How can a small protein grip a surface where strands offer backbone hydrogen bonds and greasy side chains, yet charged groups lie all around? That is the problem posed by this site on a STAS domain-containing protein from Cytophagales.

Target sequence: MDVYHEILPDRYVLLLTESPVSANGTAADTLARCLLQAWRSGKTSVWVDCSRLHHLPANARDLLLRYQKRLGRRSVKLVLSKPNAEVQHAFADVAPDARPEIRTTEAQPE

Starting minibinder, 90 residues: SPNYKLLVDVPKKFKYLSKEEIRRIEEMGEDIVRRVAAGDPQARKDLRKLRRRVRKRLRERGADPDKNFSLRLFRNEKGEPVIYIFFANQ

Modelled complex:
């Protein structure tokens, strides 16, 4: 899993992509550093674009839940955009108020 | 290893553009991301123009550009530019 970012005026965006090589051992460390930068950005929302992701690793899920709590203390939303059914199901056992907001559609900028 | 990247996700046969049209878009995307990495201030303008032009072409051919296409500038952890080009038939 690879992680990329885009800093917009109103939000911090993380793009998660499938890795062609099994580099999963460092993927969680990369995501943790990127989430820390998103947290430090001062944006009022952090958006995790899942549109290119087929499977969410358990350690990535746990990091997202940790940052949901951390961002929530600052009233910053964590949003998962365009997750597939499997990625959505990775949060099924989490209380609704403890999991990231899910958005299945998002208008693209022109 | 270059300090920029082009990512392309395209179906084997895309309904709305020819392979040649897609290849030209990829070539333009590669040039633009290389110029972003080189600090060319015009490169981001060229990205917006390319995106607008492709979206217009797709609408003319009956596609929904919001579903069938994406062309966005991201950065990796090191801050190096990555352009992601996405095409889908649905």
């Amino acid at each position: 899993m690879d992680v990329y970012h885009e800093i917009l005026p109103d939000r911090y965006v993380l793009l998660l992509t499938e890795s062609p090589v099994s580099a999963n051992g460092t993927a969680a460390d990369t995501l943790a550093r990127c989430l820390l930068q998103a947290w430090r950005s001062g944006k009022t929302s952090v958006w995790v674009d899942c549109s290119r992701l087929h499977h969410l690793p358990a350690n990535a899920r746990d990091l997202l839940l940790r940052y949901q709590k951390r961002l929530g203390r600052r009233s910053v939303k964590l949003v998962l955009s365009k997750p597939n059914a499997e990625v959505q199901h990775a949060f099924a056992d989490v209380a609704p108020d403890a999991r990231p907001e899910i958005r299945t559609t998002e208008a693209q900028p022109e | 290893s270059p300090n920029y990247k082009l990512l392309v996700d395209v179906p084997k046969k895309f309904k709305y553009l020819s392979k040649e049209e897609i290849r030209r878009i990829e070539e333009m995307g590669e040039d633009i991301v290389r110029r972003v990495a080189a600090g060319d201030p015009q490169a981001r303008k060229d990205l917006r123009k390319l995106r607008r032009r492709v979206r217009k072409r797709l609408r003319e051919r009956g596609a929904d550009p919001d579903k069938n296409f994406s062309l966005r500038l991201f950065r990796n952890e090191k801050g190096e530019p990555v352009i992601y080009i996405f095409f889908a038939n649905q």

All structures and binding effects here are computed, and would take experiments to confirm. Each trial alters the parent, meaning the best design so far.

## Trial 1: Leu7 and Phe74

Q: The binder's Leu7 rests on target Tyr4, and its Phe74 on target Tyr4, His5, Glu6 and Leu15. What happens with serine in place of Leu7 and tyrosine in place of Phe74?

A: Predicted binding stays about level, and the parent is kept. The serine only grazes Tyr4, and the tyrosine leaves Glu6. The binder shifts, its Arg44 replacing its Arg72 opposite Glu6, which may offset the losses.

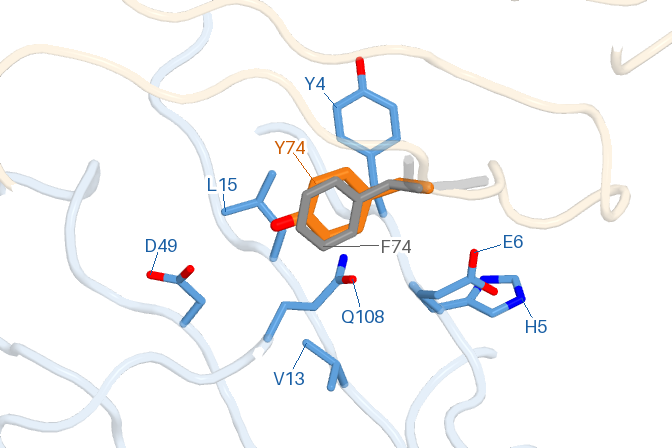
Tyrosine in place of Phe74 near target Tyr4, His5, Glu6 and Leu15, with the old side chain gray, the new orange and target residues blue. Here and below, any dashes link polar atoms that lie close in one sampled model; the text goes by what most predictions agree on, which may be fewer bonds.

## Trial 2: Asp9 and Val82

Q: Binder Asp9 forms a salt bridge with target Arg52, while binder Val82 touches target Tyr4. What about asparagine in place of Asp9 and threonine in place of Val82?

A: The pair is predicted to impair binding severely and is dropped. No reliable bound arrangement emerges. Removing a charge or making a greasy contact polar could each be responsible.

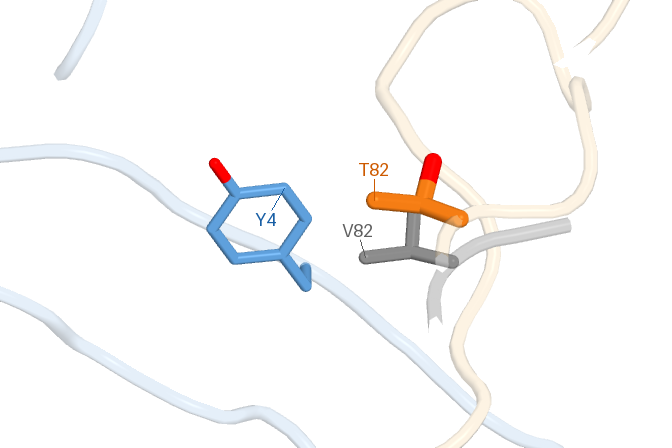
Threonine in place of Val82, beside target Tyr4.

## Trial 3: Arg75

Q: Binder Arg75 lies against target His5, and their backbones hydrogen-bond. What does histidine in place of Arg75 do?

A: Little difference in binding is predicted, so the parent stands. The packing goes but the hydrogen bonds remain, suggesting that the backbone matters most here.

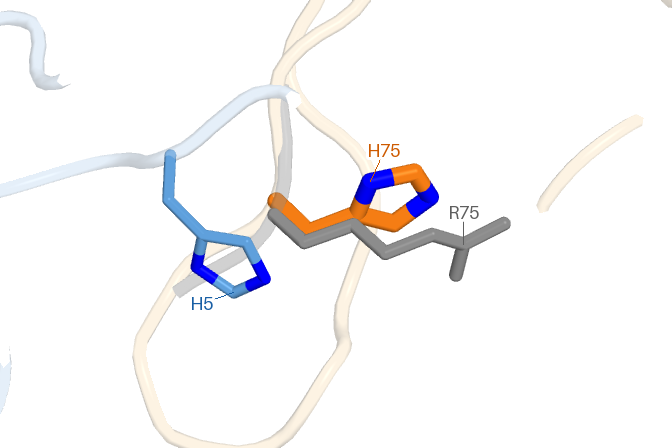
Histidine in place of Arg75, beside target His5.

## Trial 4: Val36

Q: Val36, in the binder's first helix, has no lasting target contact. What comes of alanine in place of Val36?

A: It is predicted to improve binding and gives a new parent. The alanine makes no lasting contact either, but binder Phe74 gains target Val13, binder Leu7 gains target Arg52, and binder Lys5 hydrogen-bonds to target Tyr4. Other contacts lapse, including binder Arg72's bridge to target Asp49. The effect is presumably indirect.

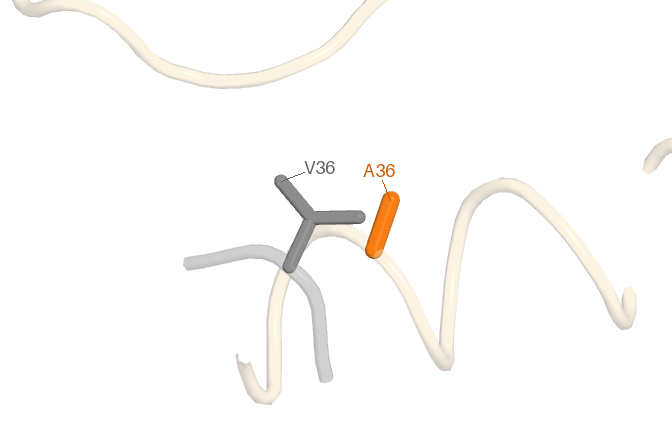
Alanine in place of Val36, with no target residue near enough to draw.

## Trial 5: Glu80 and Phe86

Q: On the binder's third strand, Glu80 has no steady partner and Phe86 now touches target Ser51. How do asparagine in place of Glu80 and arginine in place of Phe86 fare?

A: Together they are predicted to improve binding, and both are carried forward. The asparagine stays unengaged. The arginine bridges to target Glu106 and lies against target Lys82 despite their like charges. The bridge may help, though neither change is tested alone.

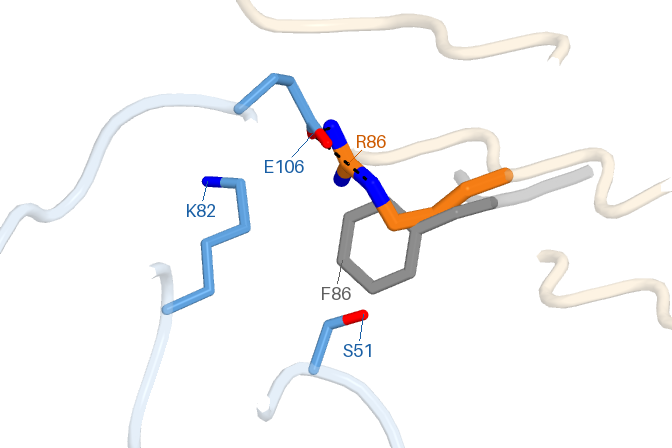
Arginine in place of Phe86, with target Ser51, Lys82 and Glu106.

## Trial 6: Arg86

Q: Binder Arg86 sits by both the positive Lys82 and the negative Glu106 of the target. What follows from glutamate in place of Arg86?

A: Reversing the charge is predicted to impair binding, so arginine stays. Glutamate pairs with Lys82, but the Glu106 bridge goes, as does binder Arg72's contact with target Gln108. Nearby acidic groups may matter more than the lysine.

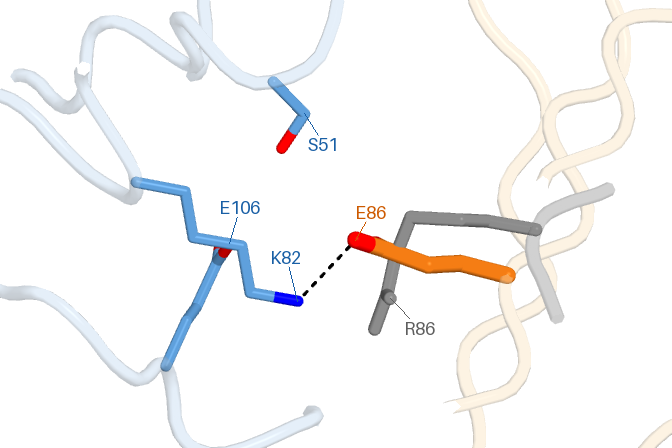
Glutamate in place of Arg86, with target Ser51, Lys82 and Glu106.

## Trial 7: Glu77 and Val82

Q: From a binder loop, Glu77 bridges to target Arg33 and touches target Cys34, while binder Val82 meets target Tyr4. What about serine in place of Glu77 and alanine in place of Val82?

A: These changes are predicted to impair binding and are discarded. Alanine still reaches Tyr4, but serine has no stable partner. The lost bridge is a plausible cause, though the smaller alanine may contribute.

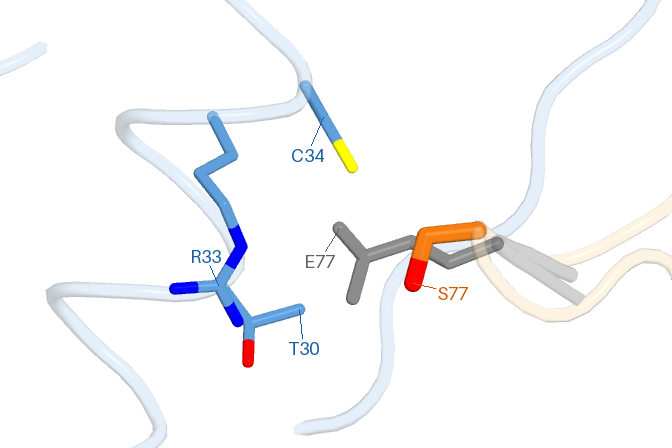
Serine in place of Glu77, with target Thr30, Arg33 and Cys34.

## Trial 8: Val82

Q: Binder Val82 touches only target Tyr4. What is the effect of leucine in place of Val82?

A: Leucine is predicted to improve binding and joins the parent. It holds Tyr4 and also reaches target Leu15, so its extra length probably covers more of this hydrophobic patch.

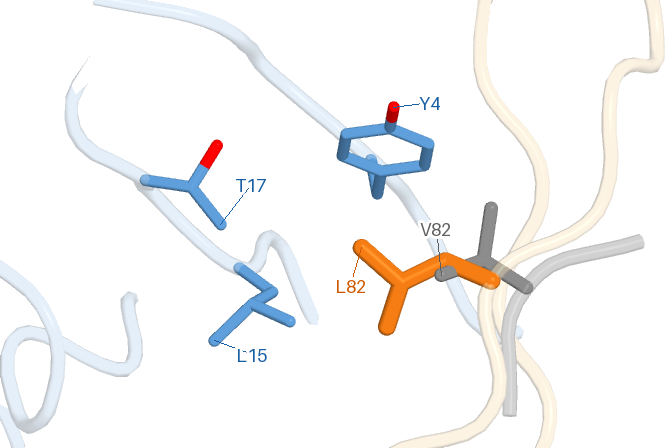
Leucine in place of Val82, with target Tyr4, Leu15 and Thr17.

## Trial 9: Leu73

Q: Leu73, on the binder's second strand, just brushes target Glu6. What does phenylalanine in place of Leu73 bring?

A: Binding is predicted to be much the same, and leucine stays. The new residue only skims target His5 and Glu6, so its bulk seems to go unused.

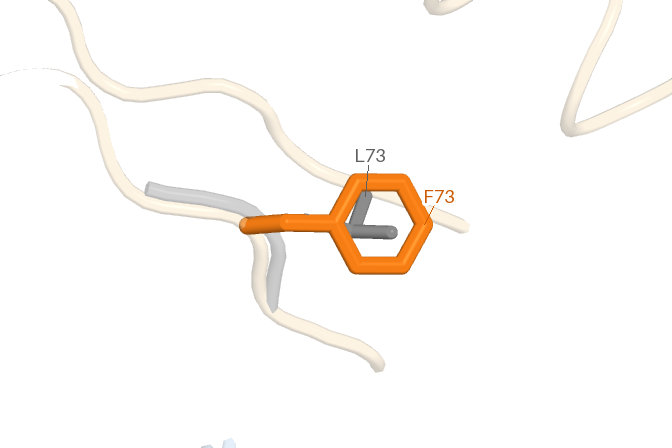
Phenylalanine in place of Leu73, with no target residue near enough to draw.

## Trial 10: Leu73

Q: Given binder Leu73's faint contact with the acidic target Glu6, what about arginine in place of Leu73?

A: Predicted binding hardly moves, and the parent remains. No salt bridge forms, probably because side chains along a strand alternate direction and this one points away.

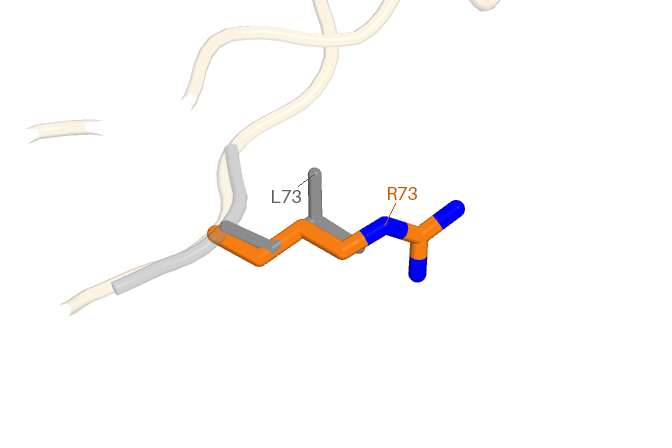
Arginine in place of Leu73, with no target residue in drawing range.

## Trial 11: Phe74 and Asn76

Q: Binder Phe74 covers target Tyr4, His5, Glu6, Val13 and Leu15, and binder Asn76 also touches Tyr4. What results from tyrosine in place of Phe74 and tyrosine in place of Asn76?

A: The combination is predicted to impair binding sharply and is set aside. Tyr76 keeps the Tyr4 contact, while binder Tyr74 and Arg72 lose Glu6. Similar losses were tolerated in trial 1, so suspicion falls on the bulk at 76 or on the combination, although the parent also differs.

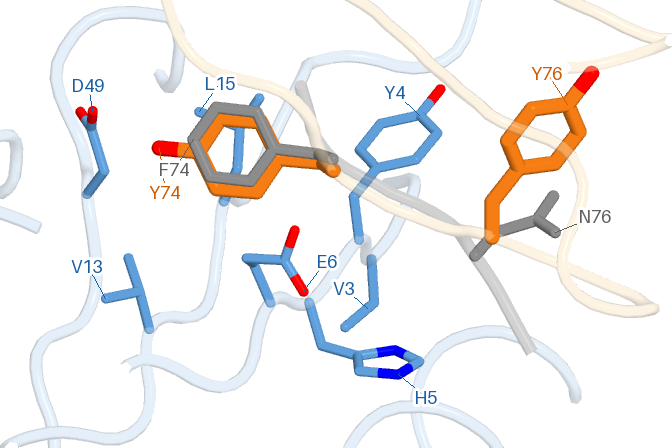
Tyrosine in place of both Phe74 and Asn76, with target Tyr4, His5, Glu6, Val13 and Leu15.

## Trial 12: Glu77 and Leu82

Q: Binder Glu77 touches target Cys34 and bridges to target Arg33, and binder Leu82 spans target Tyr4 and Leu15. How about phenylalanine in place of Glu77 and methionine in place of Leu82?

A: This pair is predicted to impair binding greatly, so the parent is retained. The ring touches Arg33 and Cys34 but cannot form a salt bridge, and methionine misses Leu15. Binder Tyr84 also loses its hydrogen bond to target Ser51. Any of these losses could contribute.

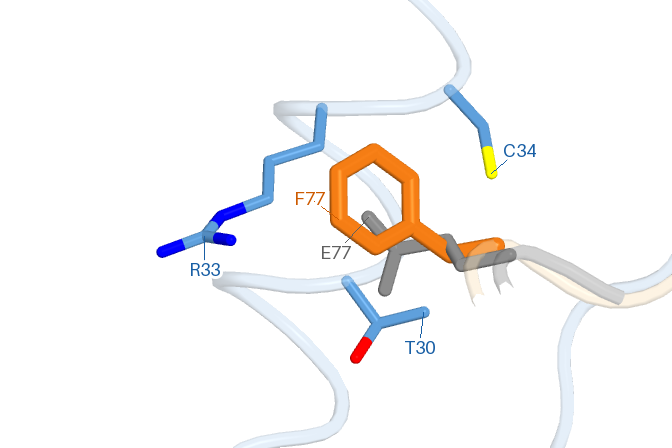
Phenylalanine in place of Glu77, with target Thr30, Arg33 and Cys34.

## Trial 13: Arg72

Q: Binder Arg72 bridges to target Glu6, touches target Glu110 and hydrogen-bonds to the backbone of target Pro109. What happens with asparagine in place of Arg72?

A: The change is predicted to leave binding roughly unaltered and is not adopted. Asparagine hydrogen-bonds to Glu6, and binder Arg86 finds a bridge to target Asp49, which may compensate.

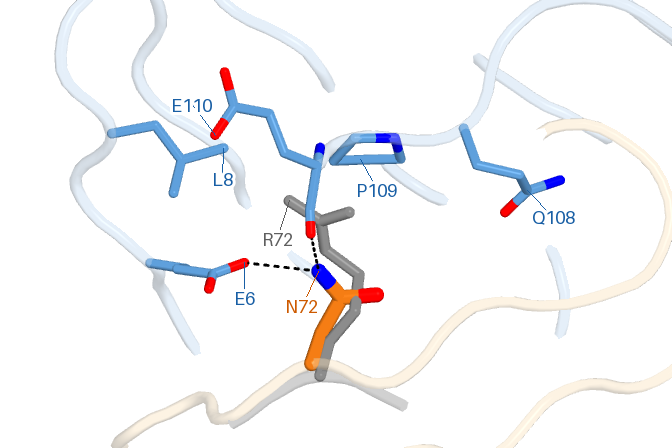
Asparagine in place of Arg72, with target Glu6, Pro109 and Glu110.

## Trial 14: Arg75

Q: Binder Arg75 holds target His5 through backbone hydrogen bonds. What comes of threonine in place of Arg75?

A: Neither gain nor loss in binding is predicted to any clear degree, and arginine stays. Threonine keeps those bonds and nestles against His5. As with histidine, side-chain identity appears secondary.

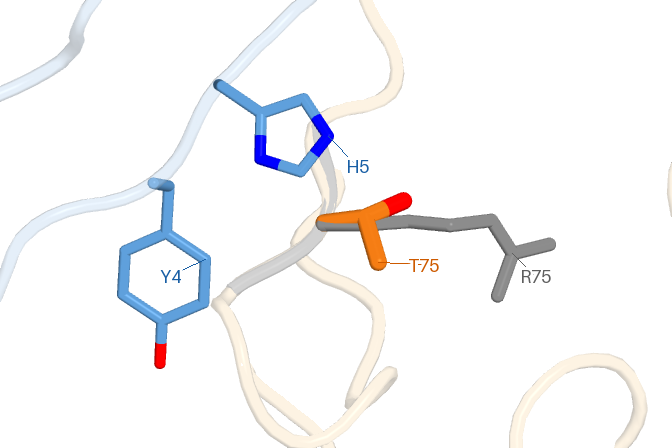
Threonine in place of Arg75, with target Tyr4 and His5.

## Trial 15: Lys12

Q: Lys12 lies in a binder loop without steady target contact. What does proline in place of Lys12 do?

A: The parent stands, with predicted binding about equal. Proline is likewise unengaged, and the loop apparently accepts its rigidity.

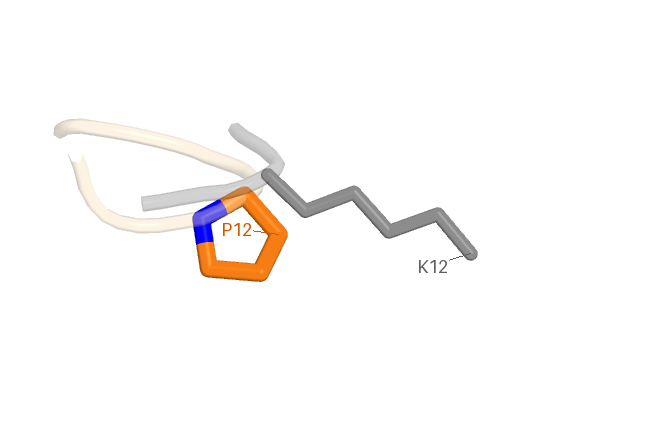
Proline in place of Lys12, with no target residue near enough to draw.

## Trial 16: Asp9

Q: Asp9, on the binder's first strand, forms a salt bridge with target Arg52. How does tyrosine in place of Asp9 fare?

A: Tyrosine is predicted to impair binding heavily and is dropped. It touches and hydrogen-bonds to Arg52, but binder Leu7 loses that residue and binder Tyr84 loses target Leu15. Together with trial 2, this suggests that the negative charge matters, though bulk may also interfere.

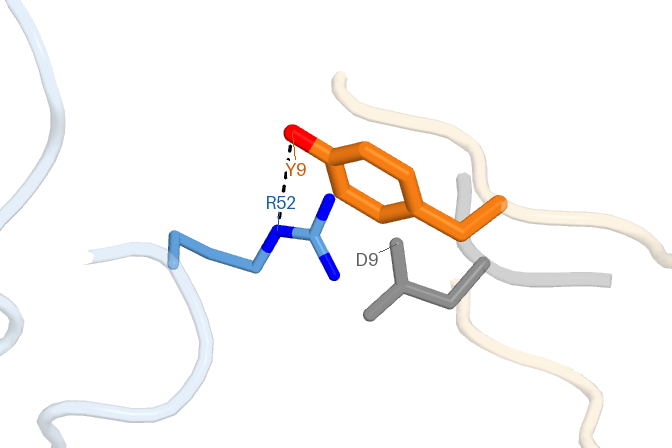
Tyrosine in place of Asp9, beside target Arg52.

## What this target wants

The best design comes from trial 8 and is predicted to bind far better than the start, with a confidently modelled interface. It carries Ala36, Asn80, Leu82 and Arg86.

Final sequence: SPNYKLLVDVPKKFKYLSKEEIRRIEEMGEDIVRRAAAGDPQARKDLRKLRRRVRKRLRERGADPDKNFSLRLFRNEKGNPLIYIRFANQ

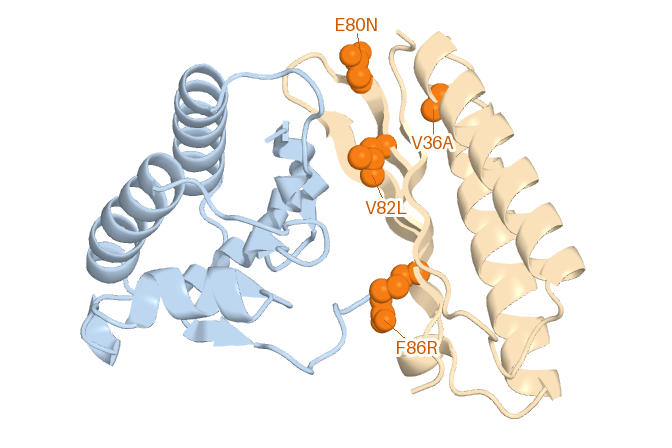
The final complex, with the target pale blue, the binder pale orange and side chains that differ from the start as orange spheres.

The predictions favor a binder strand whose backbone pairs with target His5 at position 75, where several side chains serve. Beside it, binder Phe74, Leu82 and Tyr84 cover the target's patch of Tyr4, Val13 and Leu15, with leucine preferred to valine at 82.

Around this core, they favor binder Asp9 facing target Arg52 and, less certainly, binder Glu77 facing target Arg33. Binder position 72 accepts arginine or asparagine as a partner for target Glu6, and arginine outdoes glutamate at 86. Away from the contacts, alanine is favored over valine at 36, while 12 and 73 seem tolerant.

The predictions argue against trading the binder's acids at 9 and 77 for neutral side chains, placing an acid at 86, or putting tyrosines at both 74 and 76.